The target is a DUF1311 domain-containing protein from Alphaproteobacteria, and the binder is a 63-residue minibinder.

Target sequence: MRLMITAAVMFLAAAGTAGAQNCDNPQTQTEMNRCAGQMYEVADAALNETYNEVRSHLDEAGLAQLVATQRAWIAFRDAECTFRSRGVEGGTIYSMIYSGCLTTLTEQRTADFEEMLACPEGDLSCPF

Starting binder, the first reference: MSLREMYEAMLAFIKSNKGGDSEEFMEILKEFFRLFRYFVKEVVKKRKKKRKKKKSSDDDDDY

Here is the predicted structure of the unmutated complex.
Amino acid sequence: MRLMITAAVMFLAAAGTAGAQNCDNPQTQTEMNRCAGQMYEVADAALNETYNEVRSHLDEAGLAQLVATQRAWIAFRDAECTFRSRGVEGGTIYSMIYSGCLTTLTEQRTADFEEMLACPEGDLSCPF
Amino acid sequence: MSLREMYEAMLAFIKSNKGGDSEEFMEILKEFFRLFRYFVKEVVKKRKKKRKKKKSSDDDDDY
Repeated sequence: MRLMITAAVMFLAAAGTAGAQNCDNPQTQTEMNRCAGQMYEVADAALNETYNEVRSHLDEAGLAQLVATQRAWIAFRDAECTFRSRGVEGGTIYSMIYSGCLTTLTEQRTADFEEMLACPEGDLSCPF
Repeated sequence: MSLREMYEAMLAFIKSNKGGDSEEFMEILKEFFRLFRYFVKEVVKKRKKKRKKKKSSDDDDDY
């Protein structure tokens, strides 16, 4: 029985399939909260891809500077979204608003990196 | 309309309806959320298209 129960738990632990995460038309605050978290994960992955491309253009000293900016930006992002969402803290809508803030700032950071990557050759104002 | 402007509009709606749990509040909130999510997906989709186009134009399929 225990061996069979363990195997059944393993099958149930295959959760995380896309079927349980339909975000096209959420109907409840709980669903919107979950879907907002997923949107942030997508934005974060896009930032990480763009950040890695920026890294690939830098020497060792430039990379150290980039890492410092990213650490400062992460601290800012978290503090800013905590502050901006304070009016709904403790409510059922909080998670959605907080994740939405993270998503918005993360997209802006990605766009800033994309602008840097599009700098014309010979532009001395670009970090590359 | 930028993604930041859409998010701020949604937040302003929520703040102006303090304690709003009516059916009308929830229906409007769902519309804001769907629109915000649509904008996020469009931004990500446009970026992926740009990367694919650059990638297919390079000798090595990168950019």

All structures and outcomes here are computed, not measured: they are likely, but no experiment has verified them.

## Variant 1: K30→I/R34→N

Both swaps sit on the binder's second helix. Together they make the binder more likely to bind, by the model, and this variant becomes the reference.

In the starting design, K30 hydrogen-bonds to target Q27 and lies against Q27 and M32. I30 gives up the hydrogen bond but keeps both neighbors. R34 hydrogen-bonds to target N25; N34, which is shorter, only grazes N25 and P26. Elsewhere, binder F25 gains contact with target I93. A plausible reason for the gain is that uncharged, greasy isoleucine suits M32 better than lysine does. The swaps came together, so neither can claim the credit alone.

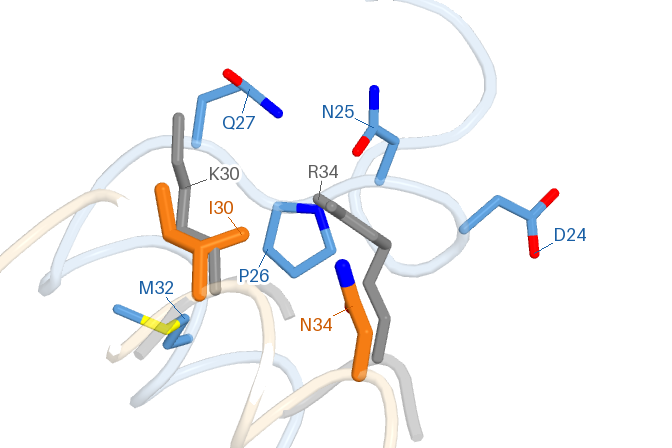
K30→I/R34→N, with the old side chains in gray, the new ones in orange and target residues D24, N25, P26, Q27 and M32 in blue. Dashes in these pictures mark polar contacts in a single prediction; the text follows the consensus of the predictions, so the two can differ.

## Variant 2: F36→D/R47→H

These swaps also fall on helix 2. By the model, this variant is far less likely to bind, and the reference stays.

In the reference, F36 rests against target M39, G100 and T103, while R47 forms a salt bridge with E107 and touches T110 and E114. The model finds no reliable placement for the variant, so its new contacts can't be read. The likely problem at 36 is that aspartate is small and charged where a large, greasy ring had been. How much R47→H adds is unknown.

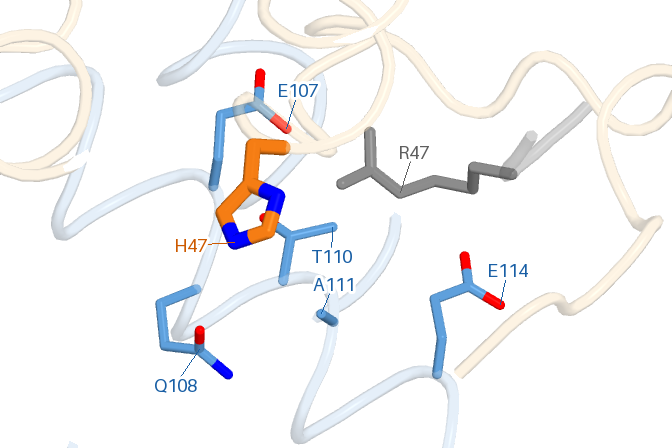
R47→H, laid onto the earlier design's pose, near target residues E107, Q108, T110, A111 and E114.

## Variant 3: E8→K/R47→F

One swap is on each helix. The pair is less likely to bind than the reference, by the model, so neither is kept.

E8 forms a salt bridge with target R84; K8 makes no steady contact with the target. F47 still touches E107, T110 and E114, and adds A111, but R47's salt bridge with E107 is gone. Some contacts appear elsewhere, including binder V43 with target E107 and V44 with V42. The probable cost is electrostatic: both swaps remove a pairing of opposite charges, and more contact around F47 doesn't make up for it.

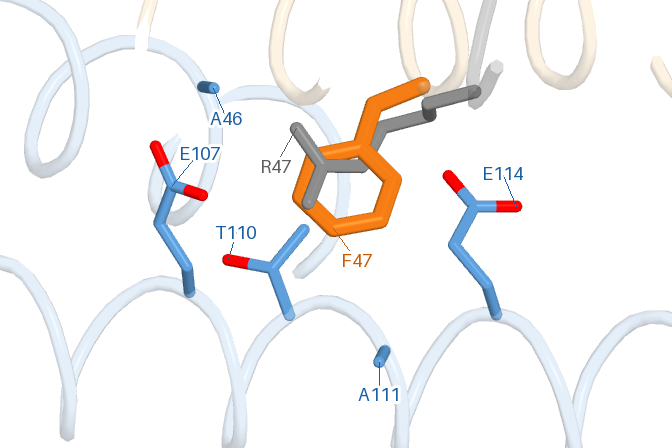
R47→F, with target residues A46, E107, T110, A111 and E114.

## Variant 4: I30→F/F36→T

Here one helix 2 residue gains a ring and another loses one. The model rates the result far less likely to bind, and the reference is unchanged.

I30 lies against target Q27 and M32, and F36 against M39, G100 and T103. No dependable pose emerges for the variant, so it isn't clear what F30 or T36 would touch. Threonine is smaller and more polar than phenylalanine, which probably leaves the ground near M39 poorly covered. Whether F30 also does harm can't be separated out.

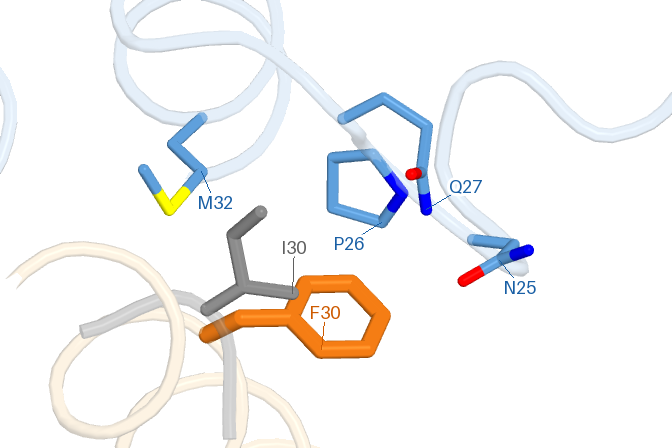
I30→F, laid onto the earlier design's pose, near target residues N25, P26, Q27 and M32.

## Variant 5: I30→L/F33→H

Both swaps are on helix 2, one turn apart. This variant is far less likely to bind, by the model, and is set aside.

L30 keeps its contact with target M32 but exchanges Q27 for P26. The change at 33 is larger. F33 reaches P26, M32, C35, A36, M39 and M96, whereas H33 keeps only M32, C35 and A36. Histidine's ring is more polar than phenylalanine's, so it is probably a poorer match for this largely greasy patch. The pairing leaves I30→L untested on its own.

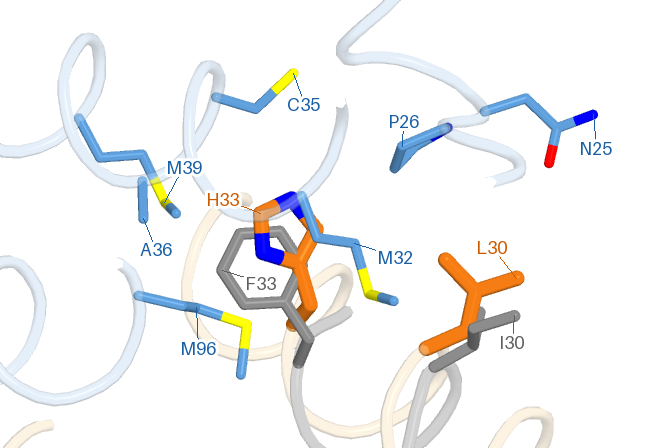
F33→H/I30→L, with target residues N25, P26, M32, C35, A36, M39 and M96.

## Variant 6: E8→D/R37→L

One acid replaces another on helix 1, and a charged residue becomes a greasy one on helix 2. By the model, this variant is about as likely to bind as the reference, which stays in place.

D8 keeps the salt bridge with target R84. R37 has a salt bridge with D24 and a hydrogen bond to the backbone of C23; L37 loses both, but still touches C23 and M39 and gains P26. Nearby, binder K41 picks up a hydrogen bond to the backbone of C23, and N34 one to the backbone of P26. These gains may offset what R37 gave.

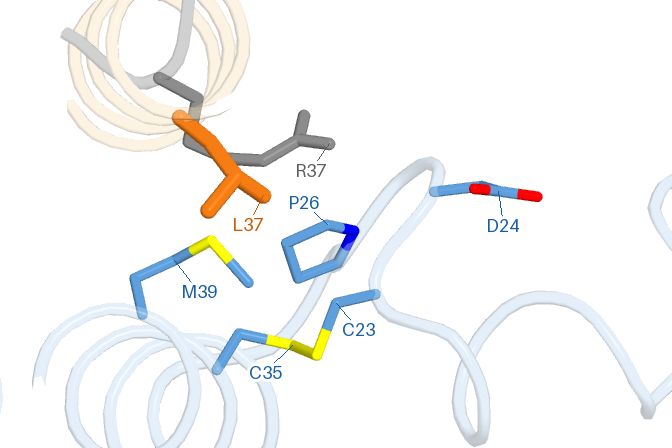
R37→L, with target residues C23, D24, P26, C35 and M39.

## Variant 7: L29→V/R47→Y

Both positions are on helix 2, far apart along it. The pair is far less likely to bind, by the model, and the reference holds.

L29 touches target M32, I93 and M96; V29 keeps only M32. Y47 replaces the salt bridge to E107 with a hydrogen bond, still touches T110 and E114, and adds A111. Binder F25 also loses I93, and F36 loses G100. Valine is shorter than leucine, which probably explains the lost reach at 29. The share owed to each swap is unknown.

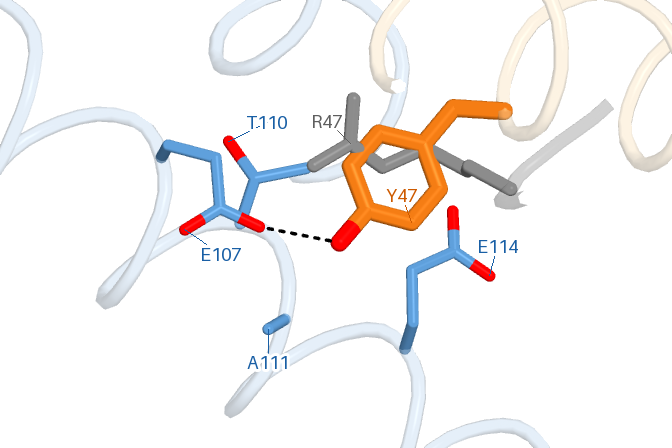
R47→Y, with target residues E107, T110, A111 and E114.

## Variant 8: F33→I/F36→S

Two phenylalanines of helix 2 are replaced at once. The model makes this variant far less likely to bind, and the reference remains.

In the reference, F33 spans target P26, M32, C35, A36, M39 and M96, and F36 covers M39, G100 and T103. The variant has no trustworthy pose, so its contacts stay unknown. Both replacements are smaller than phenylalanine and neither is aromatic, so the likely loss is of greasy surface around M39, which both rings touch.

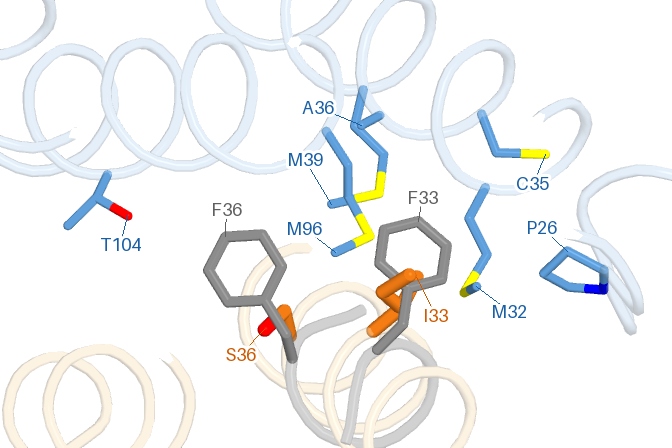
F33→I/F36→S, laid onto the earlier design's pose, near target residues P26, M32, C35, A36, M39, M96 and T104.

## Variant 9: L3→Y/Y7→L

The aromatic residue moves, in effect, one turn along helix 1. This variant is less likely to bind, by the model, and isn't carried forward.

L3 touches target E107, while Y3 touches T104 instead. L7 keeps Y7's contacts with G100 and C101 but loses the hydrogen bond to the backbone of I97, since leucine's side chain has no polar group to form one. That loss may explain the drop. It outweighs, in this pairing, a new hydrogen bond from binder R4 to target Q108.

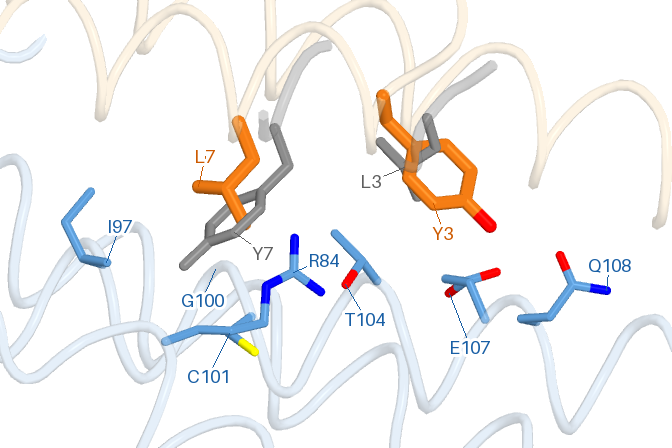
Y7→L/L3→Y, with target residues R84, I97, G100, C101, T104, E107 and Q108.

## Variant 10: K18→L/F25→Y

K18 lies in the loop between the helices, and F25 is on helix 2. Together the swaps leave the binder far less likely to bind, by the model, so the reference stands.

K18 has no steady contact with the target, and F25 touches only I93. The variant gives no reliable pose. Tyrosine adds a polar hydroxyl near greasy I93, but that alone hardly accounts for so large a fall. The contacts don't explain this result.

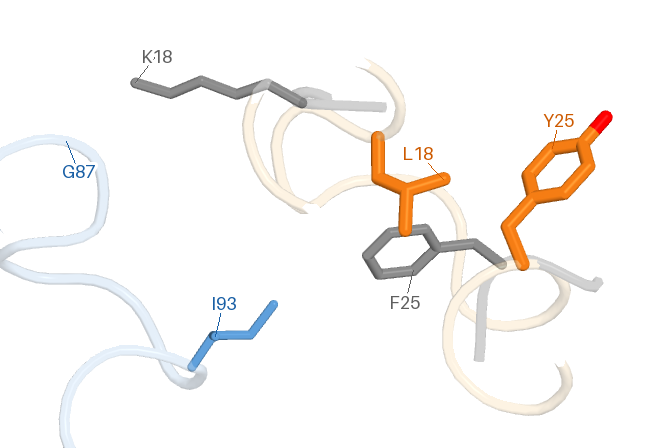
F25→Y/K18→L, laid onto the earlier design's pose, near target residues G87 and I93.

## Variant 11: R4→T/F36→Q

One swap is on each helix. By the model, the variant is less likely to bind, and the reference is kept.

R4 touches target T104 but sits close to R84, which has the same charge. T4 keeps T104, leaves that repulsion behind and gains a hydrogen bond to Q108. At 36 the trade goes the other way: Q36 only skims M39 and loses G100 and T103. Glutamine is polar and lacks a ring, so it probably replaces phenylalanine poorly here, at a cost greater than any benefit from T4.

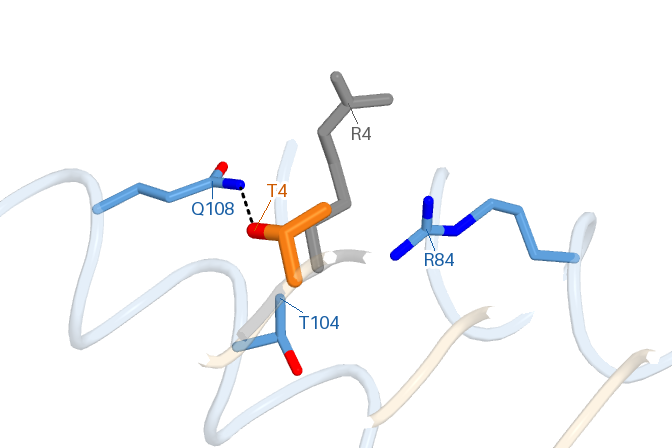
R4→T, with target residues R84, T104 and Q108.

## Variant 12: F33→Y/F36→Y

Both helix 2 phenylalanines keep their rings and gain a hydroxyl. The model finds this variant far less likely to bind, and the reference doesn't change.

F33 and F36 together cover target P26, M32, C35, A36, M39, M96, G100 and T103. With tyrosine at both positions, no pose can be trusted. Since the ring is retained, the added polar group is the likeliest culprit: it may have no good place among these mostly greasy neighbors. Which tyrosine matters more is open.

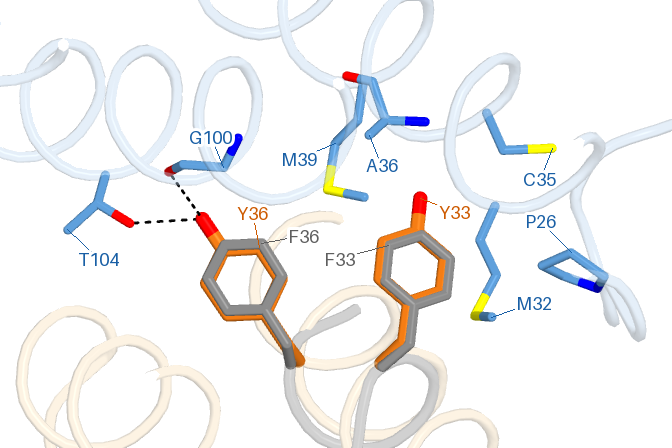
F33→Y/F36→Y, with target residues P26, M32, C35, A36, M39, G100 and T104.

## Variant 13: R4→E/I14→V

Both swaps are on helix 1. The variant is far less likely to bind, by the model, and is dropped.

R4 touches target T104 close to the like-charged R84, so a glutamate there might be expected to help. I14 touches I93 and I97, and valine is only slightly smaller. With no dependable pose for the variant, the contacts don't explain the size of the fall or show which swap causes it.

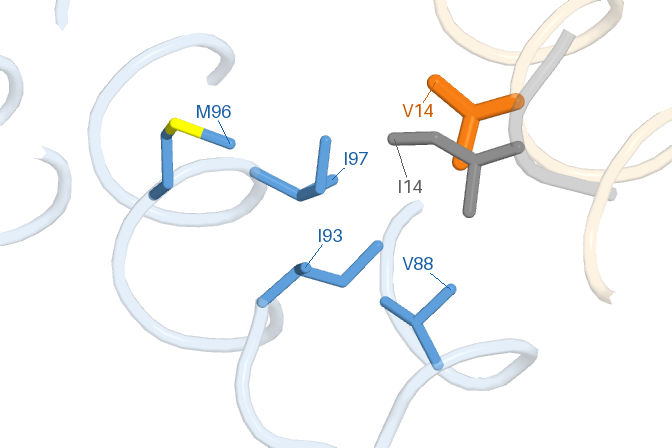
I14→V, with target residues V88, I93, M96 and I97.

## Variant 14: F33→L/R47→G

Both helix 2 swaps reduce a side chain. This variant is far less likely to bind, by the model, and the reference stays.

F33 fills the area around target P26, M32, C35, A36, M39 and M96; R47 bridges to E107 and touches T110 and E114. The model doesn't place the variant reliably. Leucine is greasy but has no ring, and glycine has no side chain with which to replace arginine's charge, so both sites probably lose something. Their shares can't be separated.

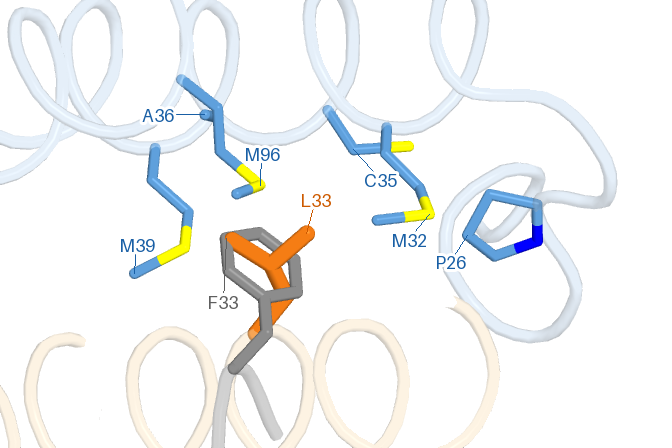
F33→L, with target residues P26, M32, C35, A36, M39 and M96.

## Variant 15: E8→D/V40→F

E8→D returns, now with a larger residue on helix 2. The variant is more likely to bind, by the model, and becomes the new reference.

D8 again keeps the salt bridge with target R84. V40 touches M39 and T103; F40 keeps both and extends to V42 and A43. Binder V43 also gains contact with E107, while R51 trades a salt bridge with E53 for contact with E49. The larger greasy side chain at 40 is the likely source of the gain, since E8→D made little difference in its earlier pairing.

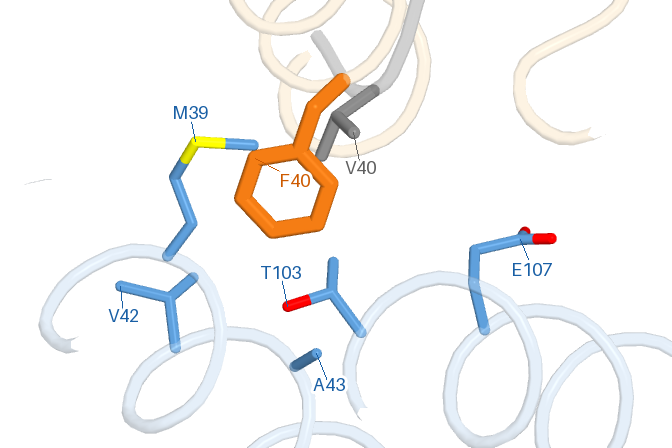
V40→F, with target residues M39, V42, A43, T103 and E107.

## Variant 16: M10→S/R37→Y

One swap is on each helix, tested against the new reference. By the model, the pair is far less likely to bind, and the reference is retained.

M10 lightly touches target M96 and I97. R37 hydrogen-bonds to the backbone of C23 and D24 and touches D24, P26 and M39. The variant has no reliable pose. Losing the charge at 37 isn't a sufficient reason, because R37→L was nearly neutral in its own pairing. The contacts leave this result unexplained.

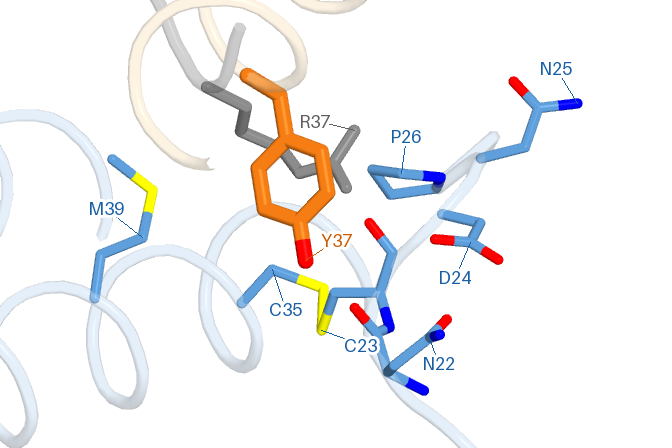
R37→Y, laid onto the earlier design's pose, near target residues N22, C23, D24, N25, P26, C35 and M39.

## The overall best

The best design is the variant 15 reference, carrying E8→D, K30→I, R34→N and V40→F. By the model, it is far more likely to bind than the starting binder.

Final binder: MSLREMYDAMLAFIKSNKGGDSEEFMEILIEFFNLFRYFFKEVVKKRKKKRKKKKSSDDDDDY

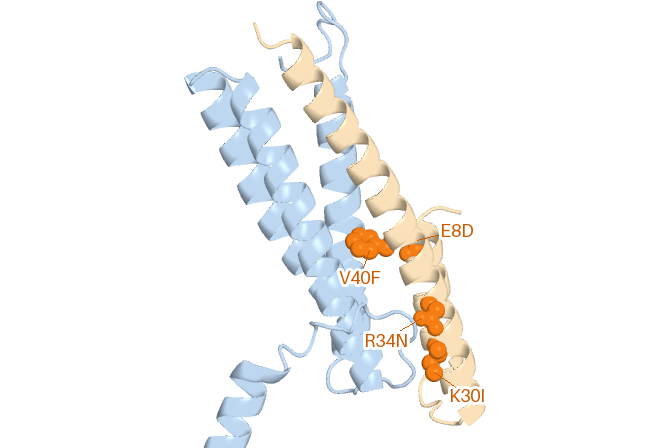
The whole final complex, with the target in pale blue, the binder in pale orange and the side chains that differ from the start as orange spheres.

## What this target wants from a binder

The predictions favor a greasy, aromatic stripe along helix 2. Position 33 should stay phenylalanine: histidine, isoleucine, tyrosine and leucine all coincide with large predicted losses. Position 36 tells the same story, with aspartate, threonine, serine, glutamine and tyrosine all falling short. Every one of these tests included a second swap, so the evidence is consistent rather than isolated. Phenylalanine at 40 appears to extend the stripe toward target V42 and A43, and isoleucine at 30 is favored next to M32, though each arrived with a partner.

Charge matters at the edges. Position 47 seems to want arginine facing target E107 and E114, as histidine, phenylalanine, tyrosine and glycine all appear in weaker predicted binders. Position 8 wants an acid facing R84: aspartate serves, while lysine appears in a losing pair. Position 37 is less clear, since leucine is tolerated in one pairing and tyrosine fails in another.

On helix 1, tyrosine at 7 is favored for its hydrogen bond to the backbone of I97. Keeping leucine at 29 and isoleucine at 14 is the cautious choice, with the evidence again coming from pairs.

The predictions advise against polar or shrunken side chains at 33 and 36, and against giving up the charge at 47. They also caution against counting contacts alone: several losing variants gained some.